The target is an S-protein homolog from Lupinus, possibly a single domain of it.

Target sequence: MTVLVNKTVLSWFMLVTIFVTMQMMDDVESGILPRANIGITNKLQNLDLVFHCKDKVRDDGFRALSPNQRYKFGFTLDILLNHTLWYCRFGWLDEIHYFDIYSQQRDRCKTCEWFIHPNGPCRFVTETETDICYTWNDKGPPLTLKPLHSLGRN

Starting minibinder sequence: MTYRDLPPELRRLFRAWFRASGLSPSEVPPAVDDILAPVPSPNPTPSDILRYFADYLERRERRAR

A model of the two together, with the target as the first chain:
Amino acid sequence: MTVLVNKTVLSWFMLVTIFVTMQMMDDVESGILPRANIGITNKLQNLDLVFHCKDKVRDDGFRALSPNQRYKFGFTLDILLNHTLWYCRFGWLDEIHYFDIYSQQRDRCKTCEWFIHPNGPCRFVTETETDICYTWNDKGPPLTLKPLHSLGRN
Amino acid sequence: MTYRDLPPELRRLFRAWFRASGLSPSEVPPAVDDILAPVPSPNPTPSDILRYFADYLERRERRAR
């Protein structure tokens, strides 16, 4: 009697466990969100690189790389909005630069490998074994400084 | 270790960085001092200083949650 009751309870637990497992497998199938990874390698000659990357809701935090060191982080793509955008601030010496390190419109790589040079980031394209290089997203005078400097300089 | 003890290159970098993050000029030295307080003296390398800095900011983000 007691053994049969225990077996019935174990049977219910097994069914609940199977159901939860099946729900997790459904979540994996429907929740296998595409993922991307960003690799960032410091190619500044003998300078440390600092950077901070984030998207609208996630923040990878402040990072620092010695020359030739690599950092990687990953994220799920937002298929509902289909507009995943990660942007970073990079710094070395007294320079601050900005670049969109991942744009769903621009990038198709599963792991996008970036090499940070003083003039801009370059992405390695595995299929062609070549780099695609970009300029920093912060060229030109700051608009808020231009009115002040123009008035004061003259 | 304090903000004034930093190599000039790191002082300029941290000033530019925190100013870009919205701190006023008067807020930068004490913020850096708080981070550098546990840095062992003497003679951390610039890379060691940056690692301590990154570790501190990560821990602070966890506490703020």

All structures and outcomes here were computed rather than measured, with each effect on binding inferred from a predicted complex.

## Candidate 1

The binder took two changes, R12→K in helix 1 and L50→D in helix 3. R12 had rested against target D94, and L50 against target D48 and V50. Predicted affinity fell sharply, and the binder could not be placed reliably. An aspartate would lose the hydrophobic contact with V50 and bring negative charge toward D48, although this pairing could not separate the two changes.

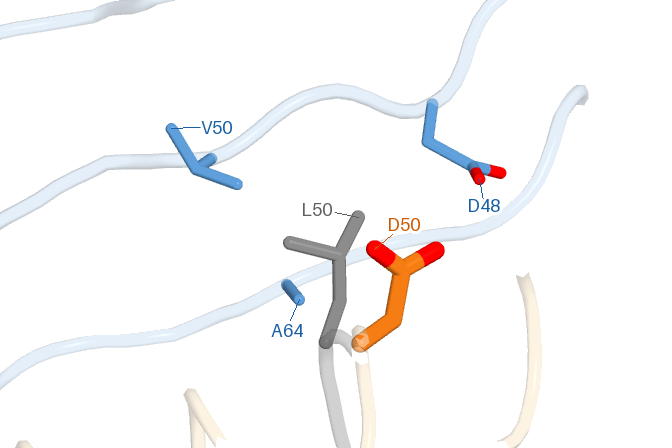
L50→D, overlaid on the earlier design's pose near target D48, V50 and A64, with the old side chain gray, the new one orange and target residues blue, as in all the close-ups. Dashes in these pictures mark polar contacts in a single prediction; only those that persist from model to model count as bonds in the text.

## Candidate 2

Again from the starting design, this candidate combined E9→S, A20→M and L50→Y. Binder E9 had grazed target L93, A20 had touched target R89 and made a backbone hydrogen bond to it, and L50 had lain against target D48 and V50. It underperformed badly in silico, with no dependable binding mode. Methionine and tyrosine both added bulk at existing contacts, so crowding was plausible.

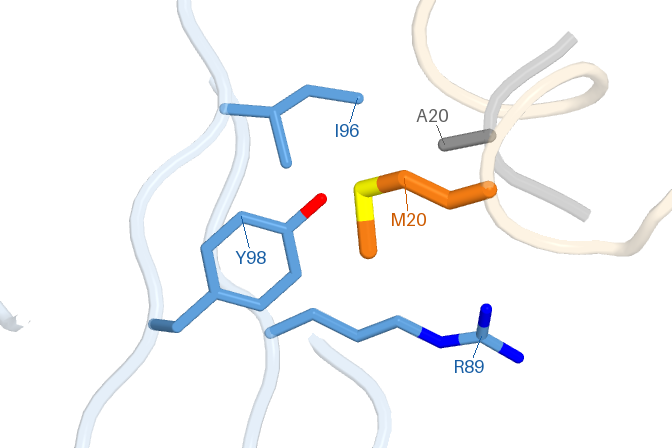
A20→M beside target R89, I96 and Y98.

## Candidate 3

F53→A removed an aromatic ring from binder helix 3, where it had leaned on target F62. Computed binding went up substantially, making this the best design so far. A53 had no persistent contact with the target, while neighboring A54 now reached target R63. The contacts hardly explained so large a gain; perhaps the ring had kept the helix from seating comfortably.

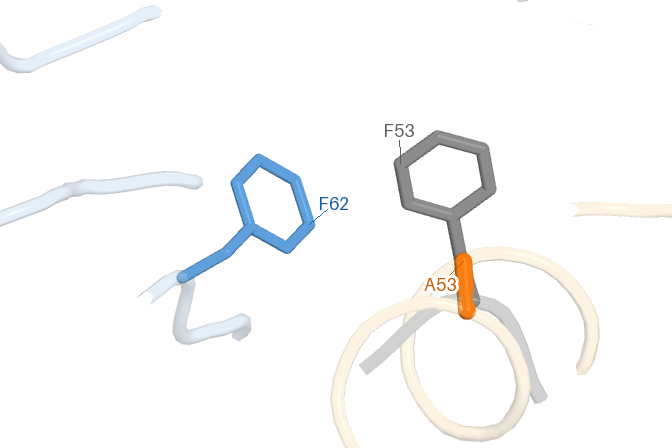
F53→A next to target F62.

## Candidate 4

Building on the A53 design, W17→F altered binder helix 1. The tryptophan had touched target V50, F51, H52, F62, R89, F90, G91 and I96, and made a backbone hydrogen bond to R89. Predicted affinity dropped steeply, leaving the binder's position uncertain. Phenylalanine is still aromatic, so the likely requirement was the larger indole, which could span this broad patch of the target's strands.

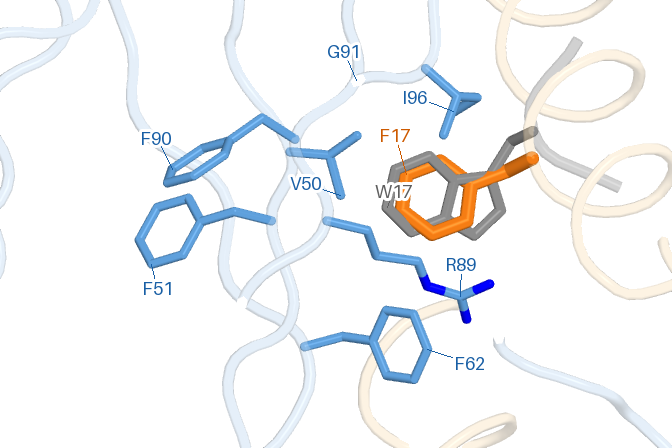
W17→F among target V50, F51, F62, R89, F90, G91 and I96.

## Candidate 5

Here R12→K came with L50→A and E61→L. Binder R12 had brushed target L93 and D94, L50 had covered target D48 and V50, and E61, in helix 3, had sat near the like charge of target D59. Computed binding went far down, and no convincing complex emerged. Alanine may have been too short to cover V50, but its effect was not isolated.

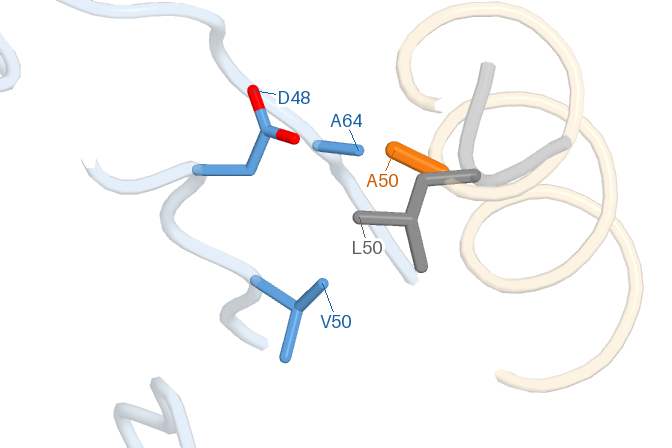
L50→A, overlaid on the earlier design's pose, with target D48, V50 and A64.

## Candidate 6

The next combination was F18→T, L50→F and E61→D. Binder F18, in helix 1, had made no lasting target contact, L50 had met target D48 and V50, and E61 had been close to target D59. The candidate greatly underperformed in silico and lacked a trustworthy pose. A rigid ring may have fitted poorly in leucine's place, or losing F18 may have weakened the binder's own fold.

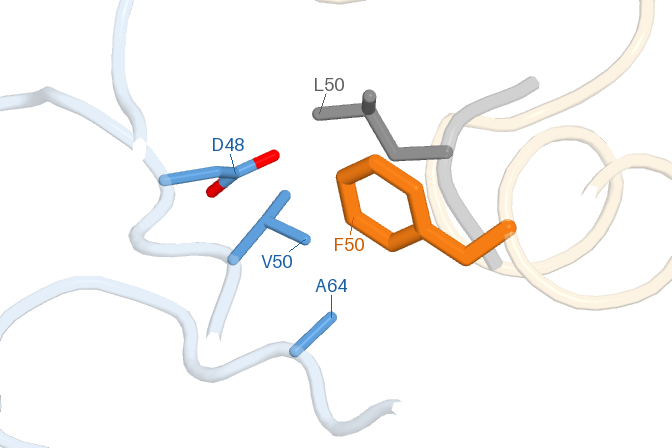
L50→F near target D48, V50 and A64.

## Candidate 7

L13→E replaced a helix 1 leucine that had nestled against target V50, G91, W92 and L93. Predicted affinity fell a long way, and the docking became unreliable. The probable cause was the cost of stripping water from a carboxylate to bury it on a largely nonpolar surface.

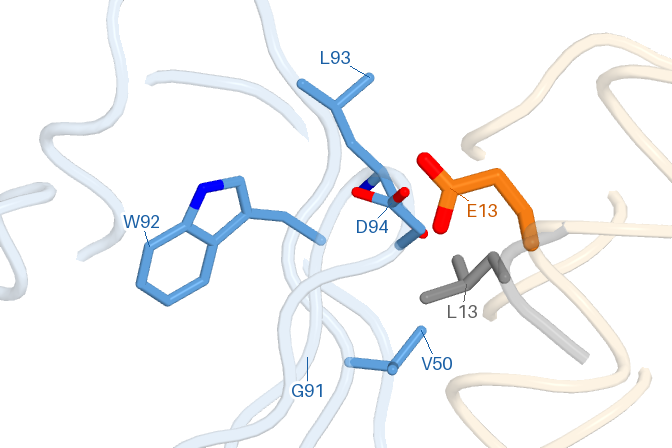
L13→E, overlaid on the earlier design's pose, with target V50, G91, W92, L93 and D94.

## Candidate 8

R12→M exchanged the binder's arginine, which had only skimmed target L93 and D94, for a long, uncharged side chain. Computed binding went down heavily, with no clear placement on the target. Such light contact did not account for the loss, though a positive charge near D94 could have helped without forming a direct salt bridge.

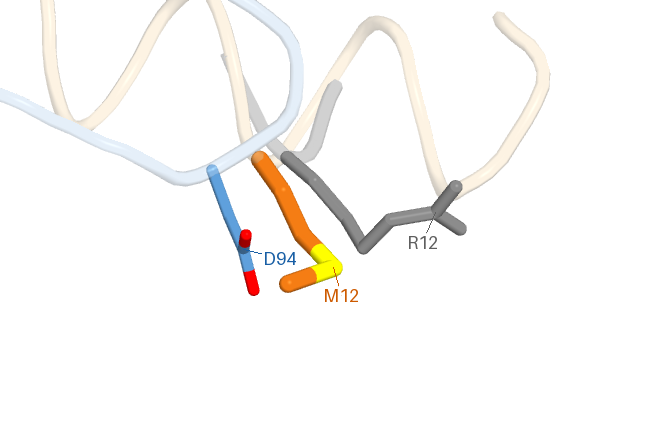
R12→M, overlaid on the earlier design's pose, beside target D94.

## Candidate 9

W17→F returned, now with S21→E, also in helix 1. Binder W17 had spanned the patch around target V50, F62 and I96, and S21 had hydrogen-bonded to target R89. The pair underperformed severely in silico and gave no credible complex. W17→F had done as much alone, so the glutamate evidently could not compensate for it.

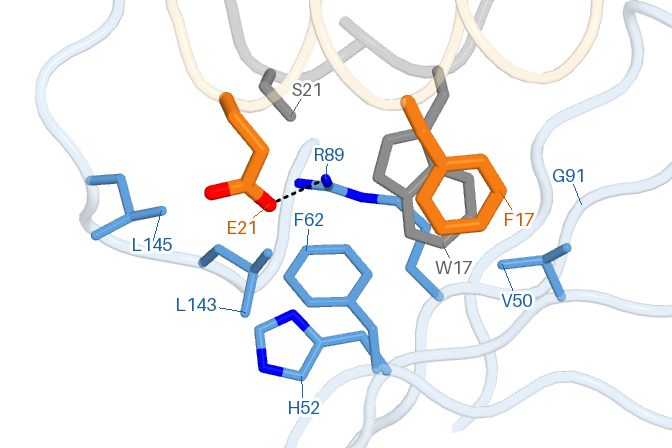
W17→F and S21→E with target V50, H52, F62, R89, G91, L143 and L145.

## Candidate 10

L57→F enlarged a helix 3 side chain that had rested on target F62. Predicted affinity was about level, and the A53 design remained the best so far. F57 still met F62, and binder R12 settled against target D94, but A54's contact and E58's salt bridge with target R63 both disappeared. Either hydrophobic side chain apparently served at position 57.

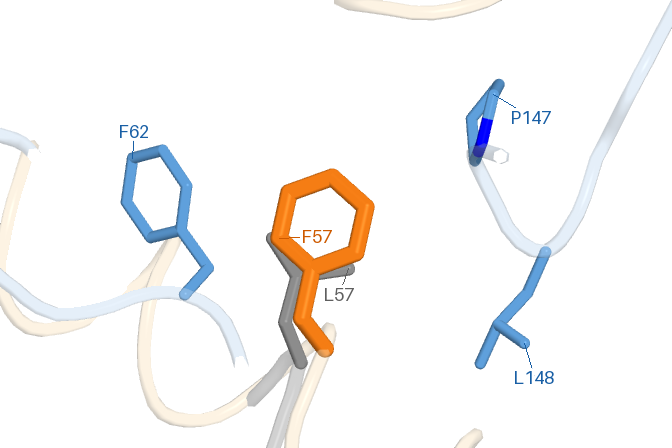
L57→F near target F62, P147 and L148.

## Candidate 11

Three changes fell in binder helix 1: R12→Y, L13→V and S21→T. R12 had lightly touched target L93 and D94, L13 had lain on target V50, G91, W92 and L93, and S21 had hydrogen-bonded to target R89. Computed binding went down markedly, and the pose was unresolved. Tyrosine removed the positive charge, while valine and threonine are β-branched and less comfortable in helices; any of these could have contributed.

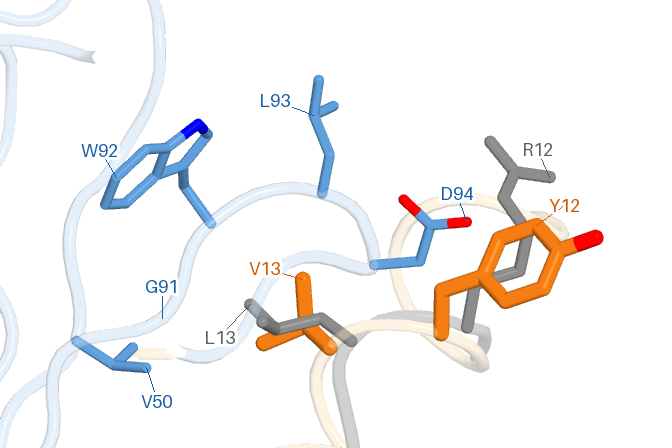
L13→V and R12→Y, overlaid on the earlier design's pose, with target V50, G91, W92, L93 and D94.

## Candidate 12

This candidate carried W17→M, A20→L and L50→D. Binder W17 had covered the broad patch around target F62, A20 had sat against target R89 and I96, and L50 against target D48 and V50. Predicted affinity fell drastically, without a well-defined binding mode. Losing the indole, crowding position 20 and putting an acid beside D48 were all plausible causes.

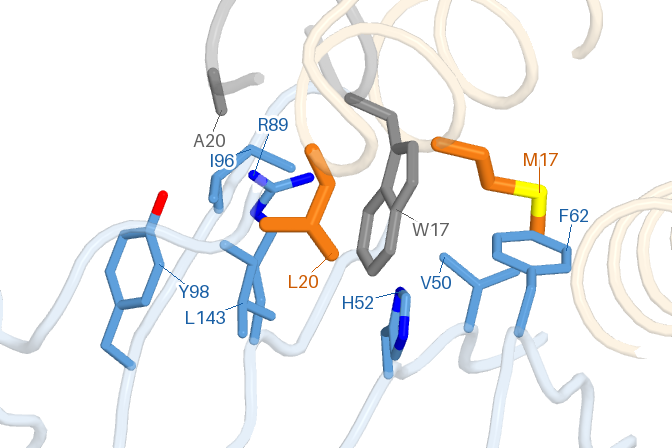
A20→L and W17→M with target V50, H52, F62, R89, I96, Y98 and L143.

## Candidate 13

E9→N, R12→K and E58→N were made together on the A53 design. Binder E9 had made glancing contact with target L93, R12 with target L93 and D94, and E58, in helix 3, had formed a salt bridge with target R63. The candidate outperformed its parent in silico and became the best design so far.

N9 now pressed against L93, K12 kept arginine's light contacts, and N58 lay on target G61 and F62, hydrogen-bonding to the F62 backbone. Binder S47 gained a hydrogen bond to target S66 and L50 reached target A64, while A54 left R63. The short amide at 58 may have suited the strand better than the salt bridge, though no change could be credited alone. Lysine at 12 was tolerated here, which cast suspicion on position 50 in candidates 1 and 5.

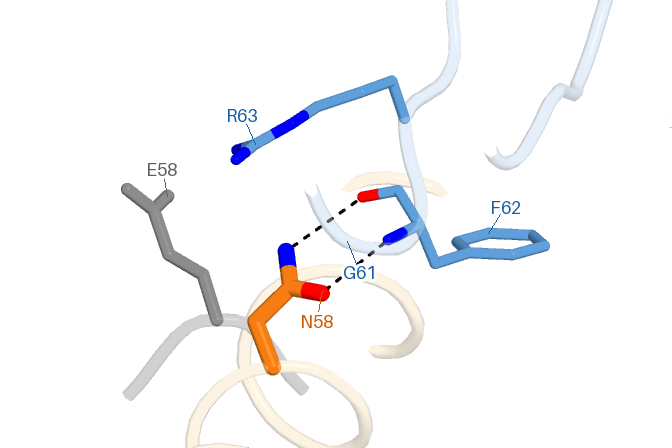
E58→N alongside target G61, F62 and R63.

## Candidate 14

On that new background, S21→E replaced the binder serine that had hydrogen-bonded to target R89. Computed binding stayed much the same, and the change was not kept. E21 formed a salt bridge with R89, but binder W17 lost its backbone hydrogen bond to that arginine, so the gain and loss may have cancelled.

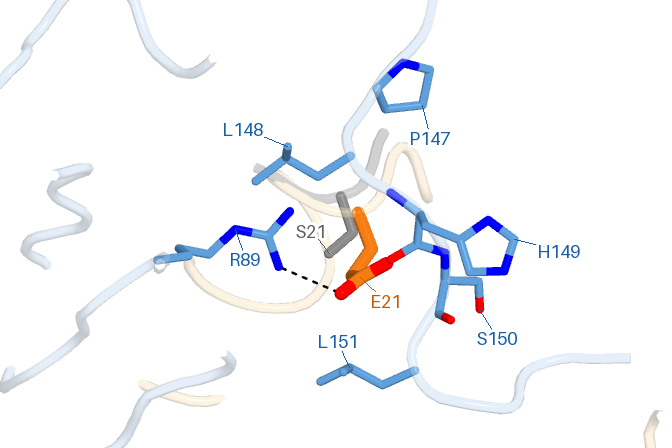
S21→E near target R89, P147, L148, H149, S150 and L151.

## Candidate 15

L13→Y was paired with E61→L. Binder L13 had contacted target V50, G91, W92 and L93, with a backbone-to-backbone hydrogen bond to L93, and E61 had lain near target D59. Predicted affinity rose, and both changes were carried into the new best design so far.

Y13 kept the contacts with V50, W92 and L93 and the backbone bond, and also reached target D48, hydrogen-bonding to its backbone. L61 rested against D59. The pose shifted: binder K12 moved onto target L93 and D94, and A54 regained R63, while W17 lost target F90, S47 lost S66 and L50 lost A64. Tyrosine probably offered nonpolar cover with a useful polar tip, and leucine probably relieved charge repulsion, but their shares were unknown.

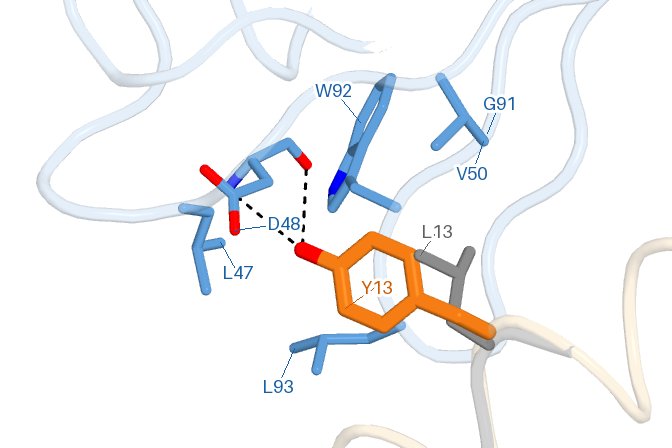
L13→Y among target L47, D48, V50, G91, W92 and L93.

## Candidate 16

A16→I and A20→G changed alanines one turn apart in binder helix 1. A16 had touched target D94 and I96, while A20 had touched I96 and made a backbone hydrogen bond to target R89. The candidate underperformed by a wide margin in silico and could not be docked with confidence. Isoleucine may have been too bulky for this close approach, or glycine may have loosened the helix.

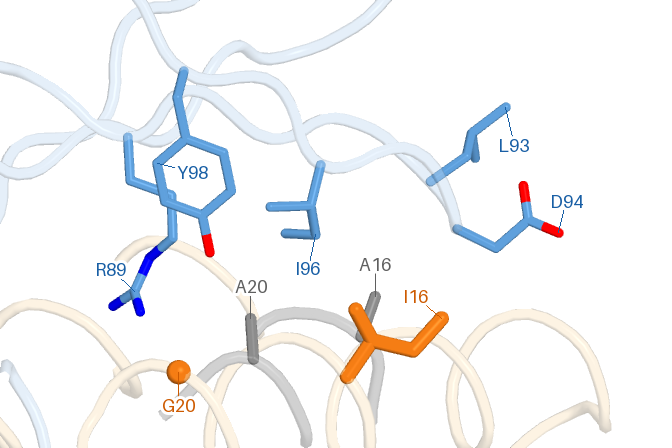
A16→I and A20→G with target R89, L93, D94, I96 and Y98.

## Candidate 17

P46→Y and L61→I lay toward opposite ends of binder helix 3. P46 had just reached target D48, and L61 had leaned on target D59. Computed binding went down sharply. Yet Y46 still grazed D48, along with target L93, and I61 still met D59, so the contacts did not explain the result.

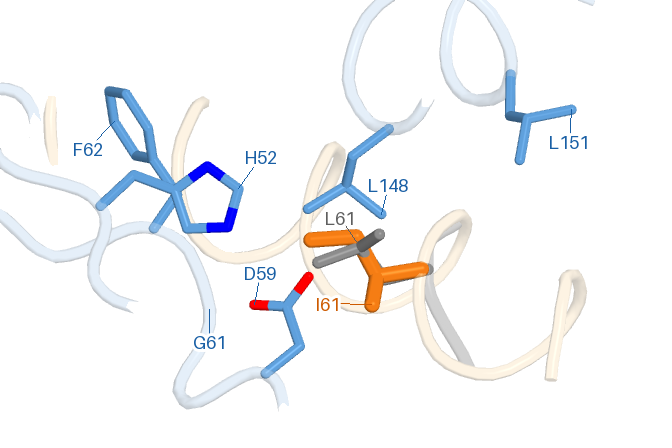
L61→I near target H52, D59, G61, F62, L148 and L151.

## Candidate 18

K12→Y replaced the binder lysine lying against target L93 and D94. Predicted affinity fell steeply, and no reliable pose remained. As with methionine, removing the positive charge near D94 was a likely cause, and the ring's bulk may have added to it.

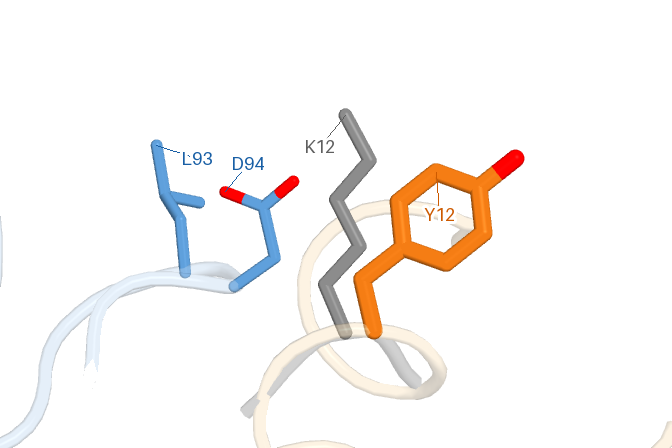
K12→Y, overlaid on the earlier design's pose, beside target L93 and D94.

## What the predictions favor

The best design overall was candidate 15, carrying E9→N, R12→K, L13→Y, F53→A, E58→N and E61→L. It far outperformed the starting design in silico, and its interface was predicted with confidence.

Final sequence: MTYRDLPPNLRKYFRAWFRASGLSPSEVPPAVDDILAPVPSPNPTPSDILRYAADYLNRRLRRAR

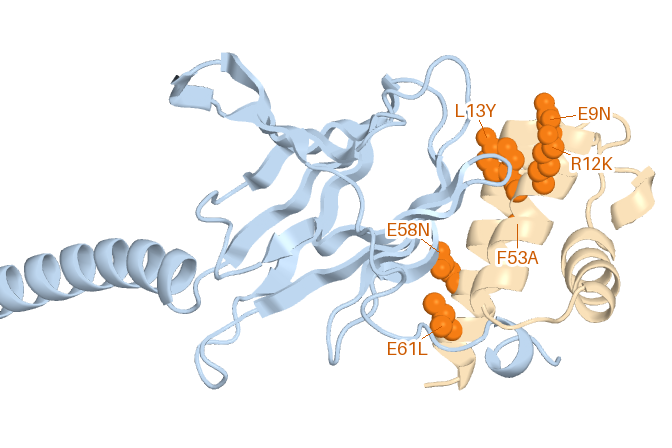
The final complex, with the target pale blue, the binder pale orange and side chains that differ from the start as orange spheres.

In binder helix 1, the predictions favored tryptophan at 17 across the patch around target V50, F62 and I96, and a large, mostly nonpolar residue at 13, with tyrosine also reaching the target D48 backbone. They favored lysine or arginine at 12 near target D94, and serine or glutamate at 21 facing target R89. Alanines at 16 and 20 appeared best left in place, although neither was changed alone.

In helix 3, they favored a small residue at 53 and leucine or phenylalanine at 57 against target F62. Leucine at 50 stayed against target V50; every candidate replacing it underperformed in silico, always with other changes present. Uncharged residues at 58 and 61, like asparagine at 9 in helix 1, were favored as parts of combinations. The clearest things to avoid, by these predictions, were shrinking W17, burying an acid at 13, removing the positive charge at 12 and keeping phenylalanine at 53.